# Talking a small binder onto a methyltransferase

We start with two sequences. The target is 2-heptaprenyl-1,4-naphthoquinone methyltransferase, an enzyme of menaquinone (vitamin K2) synthesis; the sequence shown may be one domain of it.

Target: MRNNSISPVKRSKAEARSNYNRLSRWYDGLAASEAKYRRMGVAALAVQPGESVLEIGFGTGGCLPDLAWQVGTAGFVCGIDLSDGMAAVARERLSAANLTDRVALTLGDAAYTPFGEGCFDAIFTSFTLELFDTPDITRVLGECQRILRPAGRLAVVALVKAAQPNLAERVYEWFHAKMPVAVDCRPILAQSALRETGFEIDRVISTKMWGLPVEVIVGRT

The binder is a minibinder of 67 residues, and this is where it begins.

Starting design: MKRKYDEEVLWKHKYFDPETGKYYLSAFVKYRPKGKPTPPKYKLLIIGEVDEDYDVDDYDDDDVIID

Predicted starting complex, target first:
Amino acid sequence: MRNNSISPVKRSKAEARSNYNRLSRWYDGLAASEAKYRRMGVAALAVQPGESVLEIGFGTGGCLPDLAWQVGTAGFVCGIDLSDGMAAVARERLSAANLTDRVALTLGDAAYTPFGEGCFDAIFTSFTLELFDTPDITRVLGECQRILRPAGRLAVVALVKAAQPNLAERVYEWFHAKMPVAVDCRPILAQSALRETGFEIDRVISTKMWGLPVEVIVGRT
Amino acid sequence: MKRKYDEEVLWKHKYFDPETGKYYLSAFVKYRPKGKPTPPKYKLLIIGEVDEDYDVDDYDDDDVIID
């Protein structure tokens, strides 16, 4: 039996946990900053009224209302996430915004989706691919190719690995190496992953989040 | 059973779930209450477990029911 959705964050290491709590404020600031970059990704995806869009890794649903409003009543939004706790929060958010009937959320692994071939015009994912092992990233992107219509598009917002890591990257990598369960997002080679699975990259926005390289990438099938 | 909704199955799909090690059939449905000119709604249904070699076209769209 394989357990791959949510790892228990903590093992019984009270001293390590205490040190992590003192060092984690920088990480907490990173998490709070992600909303800006998610908005950049949604803008770069540029969904239009009447389109169908999927969010992979919707988390607490912060982007779902914007996607639903942009596609309008003639379009639709789906979301997939492994976390039932996140999905519960996202459903509450949708209810508060009167969007429950506009967004279809499901629990699932984006590497093995319940979606039909060519059923989406656009896919959005932010700070999610970093959570997958490298072979699973390839499988997730392969699923994206399958479920996107021909010439459909994918926008990815991700922490990316630079050839020459700066200080912030070294601190983050050290932190991740010391506490891998607690620091679960690792930088990835996002552009290469898209190209290797057959996406043609239309646009890359390179930026930084607290010194960590972030890319907003738009690819097309 | 009598249907409360006008329904259109937009697609069906067979997929594997590595957590259970089993295959499932899903359907995506556009629907609206009968007799009302309301905006359509959409729902993804996980219909049930199927065999690995199941042909999704063998599942009748009329058996997909919105409660």

Every structure and every outcome here is computed; nothing about binding has been measured.

## The site

On the target, the site joins a patch of strand residues, F76, C78, A104 and T106, to loops carrying D101, Y112, T113, P114, F115, G116 and C119. R146 sits nearby on a helix. Much of this surface is greasy, but the loops also expose backbone that can take part in hydrogen bonds.

The binder meets it with three strands. On strand 1, W11 and H13 lie against the target's P114 loop, Y15 touches T113 and P114, and F16 reaches Y112, as does P18 just beyond the strand. On strand 2, S26 meets P114 and F28 covers F76 and C78. On strand 3, K41 pairs with the acidic D101, Y42 rests on F76, and L44 touches T106.

Each variant below is built on the current lead, which at the outset is the starting design.

## Strand 1 and the P114 loop

The first variant carries H13N+K41M. It is a better predicted binder than the starting design and becomes the current lead. H13 touches the target's P114, F115 and G116 and hydrogen-bonds to R146. N13 keeps the three loop contacts but trades R146 for hydrogen bonds from its side chain to the backbone of P114 and F115. At position 41, methionine still touches D101 but gives up lysine's salt bridge. A small, neutral amide probably suits this exposed loop backbone, though the pair of mutations cannot be separated.

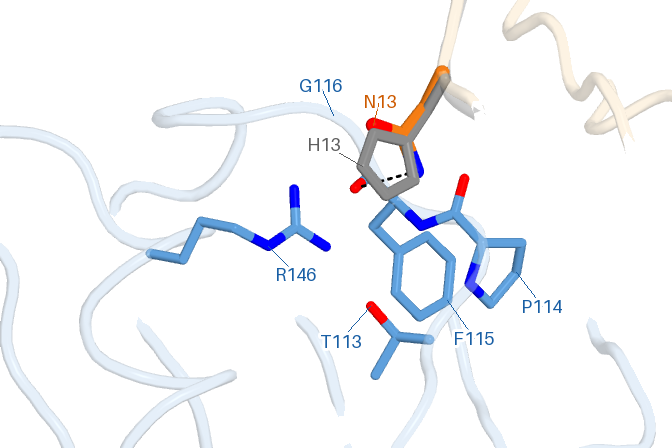
H13N beside target residues T113, P114, F115, G116 and R146, with the old side chain in gray, the new one in orange and the target's residues in blue. The close-ups each come from a single predicted structure, whose polar contacts are dashed; some don't hold up in repeat predictions, and the text doesn't count them.

Next comes Y15M+F28Y+P40D. This one is predicted to bind much worse, so the lead stays put. In the lead, Y15 lies on T113 and P114 of the target, F28 covers F76 and C78, and P40 only grazes T73. For the variant, the model finds no placement it trusts, so there are no new contacts to interpret. The loss of tyrosine's ring at position 15 may contribute, but three mutations arrive together and none can be singled out.

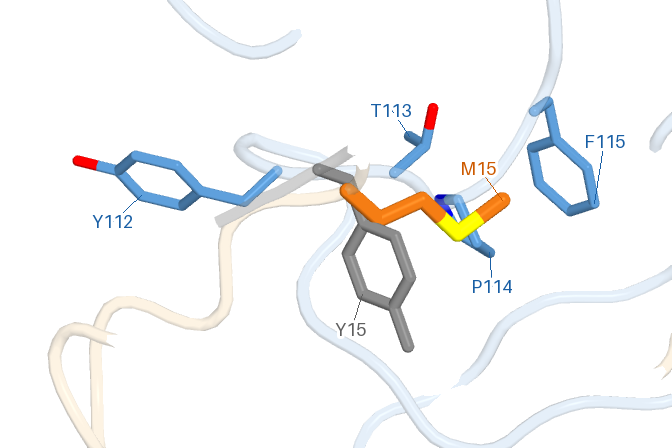
Y15M, with the variant laid onto the earlier design's pose, near target residues Y112, T113, P114 and F115.

Y15Q now tests position 15 by itself. The modelled interaction gets much weaker, and the lead is unchanged. Again the contacts of Y15 with the target's T113 and P114 have no reliable replacement, because the predicted pose is not confident. Here the mutation stands alone, so the result belongs to it: with W11 and L44 as neighbors, glutamine is a poor substitute, perhaps because it lacks the aromatic surface of tyrosine.

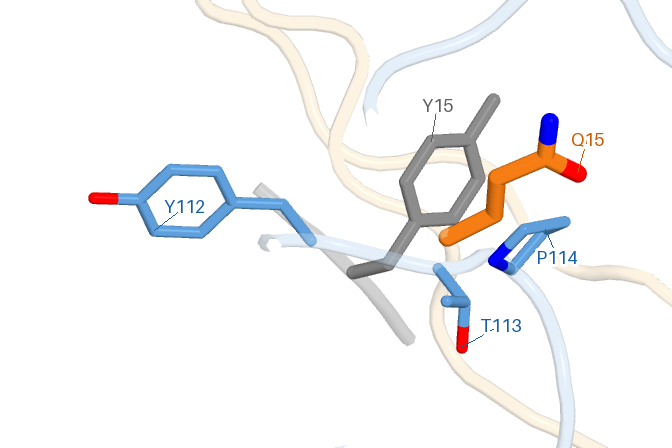
Y15Q near target residues Y112, T113 and P114.

The same Y15Q returns in company, as W11S+Y15Q+L44I. This variant is predicted to strengthen binding and takes over as the current lead. W11 had spread over P114, F115, G116 and C119 of the target; S11 makes just a side-chain hydrogen bond to the backbone of G116. Q15 keeps T113 and P114 and adds a hydrogen bond to the backbone of Y112. I44 touches A104, T106, P114 and F115, where L44 had reached only T106 and P114. Nearby, L10 now meets F76, and N13 shifts its hydrogen bond to the backbone of T113.

One reading is that polar side chains can serve the loop backbone once the bulky tryptophan is gone. What is certain is narrower: glutamine's predicted effect depends on its surroundings, and either partner, or both, could be responsible.

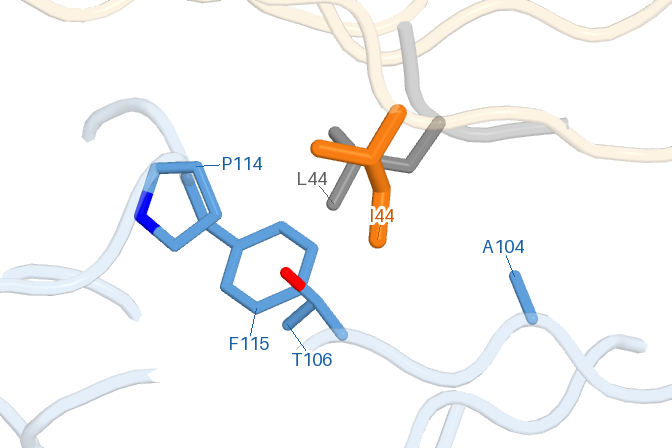
L44I near target residues A104, T106, P114 and F115.

## Strand 3, from F76 to F115

We move across the sheet with Y42S+I44N. The variant scores far below the current lead, which is kept. Y42 had rested on the target's F76, and I44 on A104, T106, P114 and F115. With serine and asparagine in their places, no trustworthy pose emerges. The likely reason is polarity: both mutations put small polar groups where the target offers mostly greasy surface. How the loss divides between them is unknown.

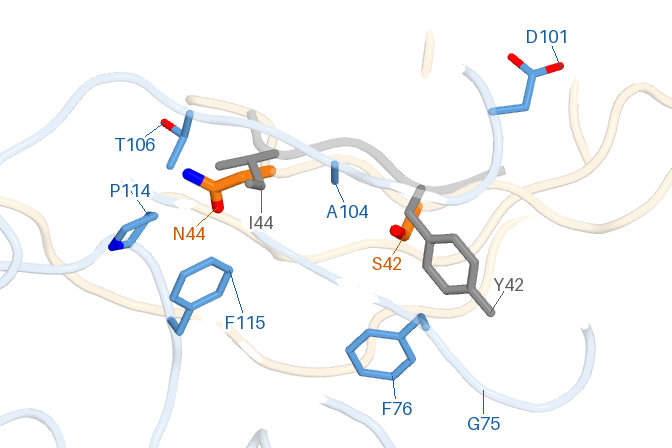
I44N and Y42S, with the variant laid onto the earlier design's pose, near target residues G75, F76, D101, A104, T106, P114 and F115.

Y42T takes position 42 alone. It is a poorer predicted binder, and the lead does not change. T42 still touches the target's F76, and the surroundings even gain contacts, F28 with F120 and P39 with T73. So the tally of neighbors does not explain the drop. Threonine has no ring, however, and probably covers the aromatic F76 less well than tyrosine does.

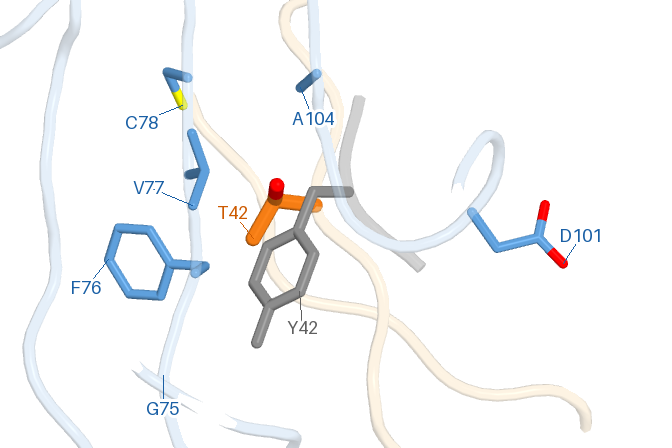
Y42T near target residues G75, F76, V77, C78, D101 and A104.

## Strand 1 again, and the F76 patch

Back on strand 1, the variant is S11W+N13R+D67E. Predicted binding weakens badly, and the lead remains. The lead's S11 hydrogen-bonds to the backbone of G116 on the target, while N13 does so to T113 and also touches P114 and F115. D67 has no steady contact to lose. No confident arrangement replaces these. Like charges may be part of it, since N13R brings a positive side chain toward the target's R146, but S11W changes at the same time.

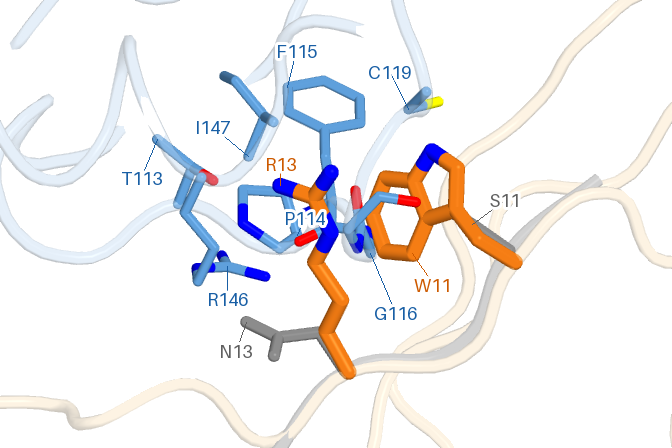
N13R and S11W, with the variant laid onto the earlier design's pose, near target residues T113, P114, F115, G116, E117, C119, R146 and I147.

F28M+Y42P then changes two neighbors over the F76 patch. The prediction is level with the current lead, and the variant is not carried forward. F28 touches F76, C78, F115 and C119 of the target; M28 gives up C78 and picks up F120. P42 keeps F76 and adds R102, V103 and A104. The extra contacts bring no predicted gain. Both new side chains are nonpolar, which may be why the greasy patch tolerates them, though one mutation could be masking the other.

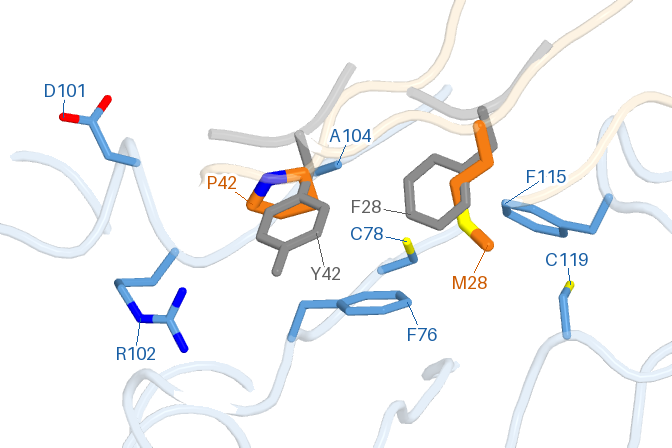
F28M and Y42P near target residues F76, C78, D101, R102, A104, F115 and C119.

## The Y112 edge and the F76–C78 patch

At the edge of the interface we try P18Y. The variant is predicted to bind worse than the lead, which stays. P18 sits on the target's Y112; Y18 has no steady contact with the target at all. A second ring might have been expected to suit Y112, but the larger side chain apparently finds no stable place here, and losing that contact is the simplest explanation.

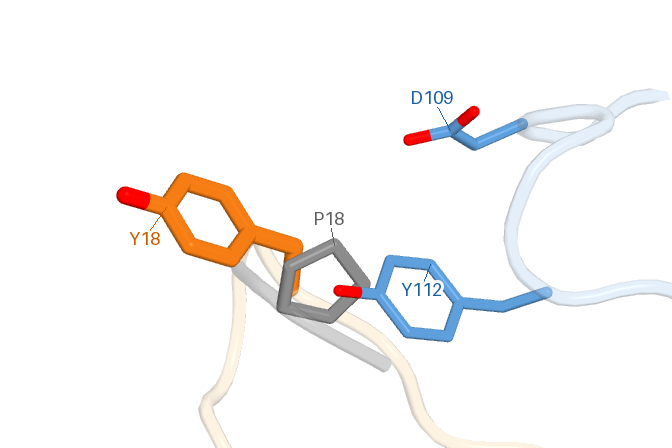
P18Y near target residues D109 and Y112.

F28L goes back to the F76 patch as a single mutation. It scores above the current lead and replaces it. L28 holds on to F76 and C78 of the target but lets go of F115 and C119. Elsewhere, S11 gains contact with C119, and the backbone of Y42 hydrogen-bonds with the backbone of D101. Leucine is smaller than phenylalanine yet still greasy, so it may satisfy the patch while letting its neighbors settle more closely.

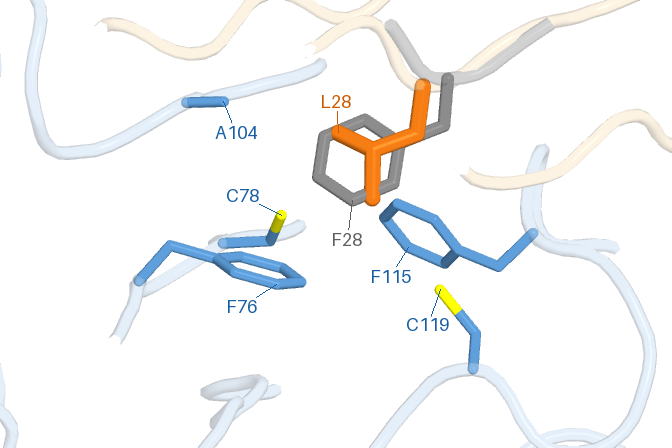
F28L near target residues F76, C78, A104, F115 and C119.

## Strands 1 and 3 together

Now positions 15 and 44 change at once, in Q15G+I44L. The modelled interaction becomes far weaker, and the lead holds. Q15 had bonded to the backbone of the target's Y112 and touched T113 and P114; glycine has no side chain to do either, a likely part of the loss. I44 had covered A104, T106, P114 and F115. No confident pose shows what L44 does instead.

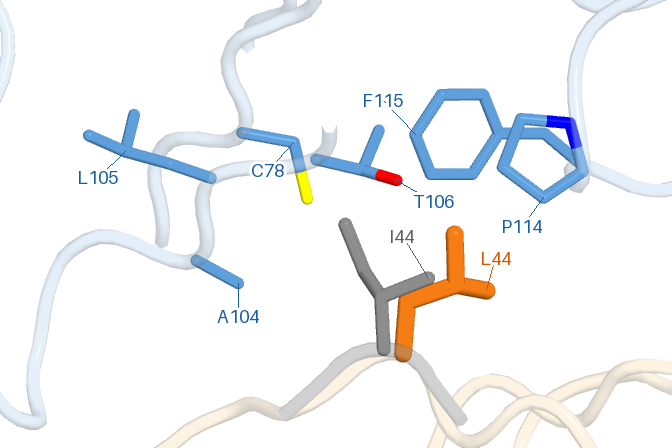
I44L, with the variant laid onto the earlier design's pose, near target residues C78, A104, L105, T106, P114 and F115.

M41S+I44S stays on strand 3. It is a much poorer predicted binder, so the lead is retained. M41 had touched the target's D101, and I44 its usual four neighbors, A104, T106, P114 and F115. The model has no reliable pose for the serines. Serine is small and polar, a probable mismatch for the greasy surface under position 44, but the mutation at 41 may share the blame.

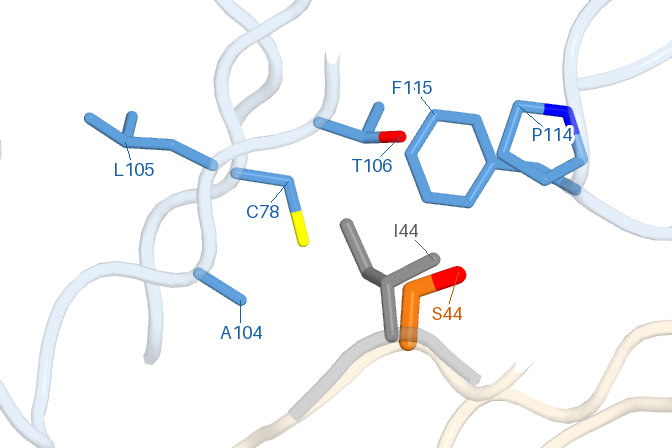
I44S, with the variant laid onto the earlier design's pose, near target residues C78, A104, L105, T106, P114 and F115.

Q15Y+I44L puts the starting residues back at both positions. This weakens predicted binding, and the lead is unchanged. Y15 still touches T113 and P114 of the target but loses glutamine's hydrogen bond to the backbone of Y112. L44 keeps T106, P114 and F115 but not A104. S11 also loses both its hydrogen bond to G116 and its contact with C119. The missing polar contacts may explain the drop. Set beside Q15G+I44L, which shares the leucine, the fall is smaller, so tyrosine is predicted to serve better than glycine at position 15.

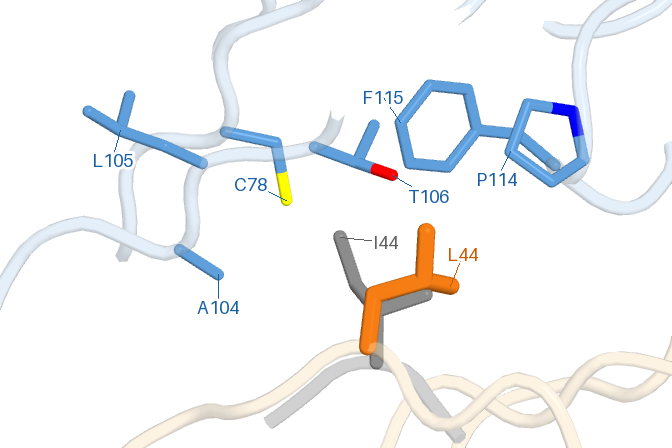
I44L near target residues C78, A104, L105, T106, P114 and F115.

Then comes S11F+N13H+I65E. Predicted binding is much worse, and the lead stays. S11 and N13 had supplied hydrogen bonds to the target backbone at G116 and T113, while I65 makes no steady contact. None of the three new residues has a confident placement. Phenylalanine cannot replace the serine's side-chain hydrogen bond, which may matter, but the mutations are not separable.

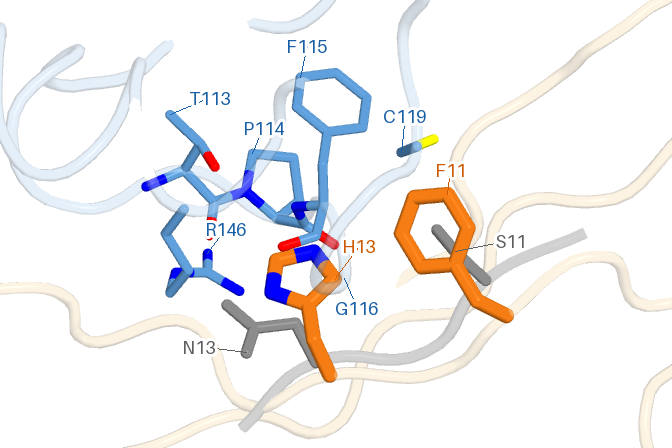
N13H and S11F, with the variant laid onto the earlier design's pose, near target residues T113, P114, F115, G116, C119 and R146.

The next variant is S11D+I44Y. It scores far below the lead, which is kept. The binder is now modelled in a different pose: D11 only brushes the target's K36, and Y44 lies against M40, A43, A44 and I205. The old contacts with G116 and A104 are gone. Aspartate's charge and tyrosine's bulk may both disfavor the original site, but the two cannot be told apart.

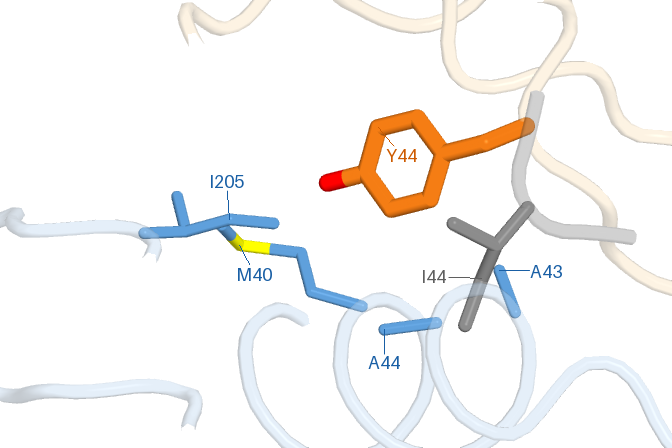
I44Y, with the old binder laid onto the new pose, near target residues M40, A43, A44 and I205.

## The finished interface

The last lead is therefore the one made by F28L, and it is the best design overall. It differs from the start by W11S, H13N, Y15Q, F28L, K41M and L44I, and is predicted to bind far better, with a confident modelled interface.

Final design: MKRKYDEEVLSKNKQFDPETGKYYLSALVKYRPKGKPTPPMYKILIIGEVDEDYDVDDYDDDDVIID

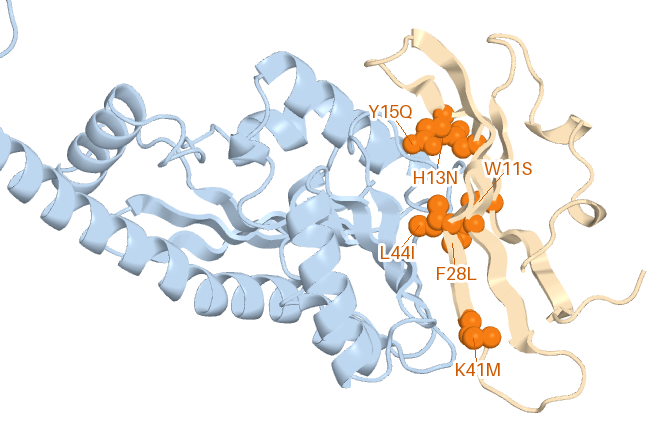
The whole final complex, with the target in pale blue, the binder in pale orange and the side chains that differ from the start shown as orange spheres.

## What this target wants from a binder

The predictions favor a division of labor. Along strand 1, positions 11, 13 and 15 face the target's loop from Y112 to G116, and small or medium polar side chains that hydrogen-bond to its backbone do well there: S11, N13 and Q15 in the final design. Glutamine at 15 needs the right neighbors, since alone in the earlier context it fails. Bulky or charged replacements at 11 and 13 are best avoided, with the caution that they were always tried in combination.

Across the sheet, the target's F76 and C78 favor a greasy side chain at 28, with leucine the best supported. Position 42 favors tyrosine over threonine against F76, although proline holds level when paired with M28. Position 44 wants a greasy side chain of modest size, and isoleucine fits best so far; polar asparagine and serine, and bulky tyrosine, all accompany large predicted losses, each with a second mutation present. Methionine at 41 is acceptable beside D101, but its own contribution is unresolved. At the edge, proline at 18 is worth keeping against Y112.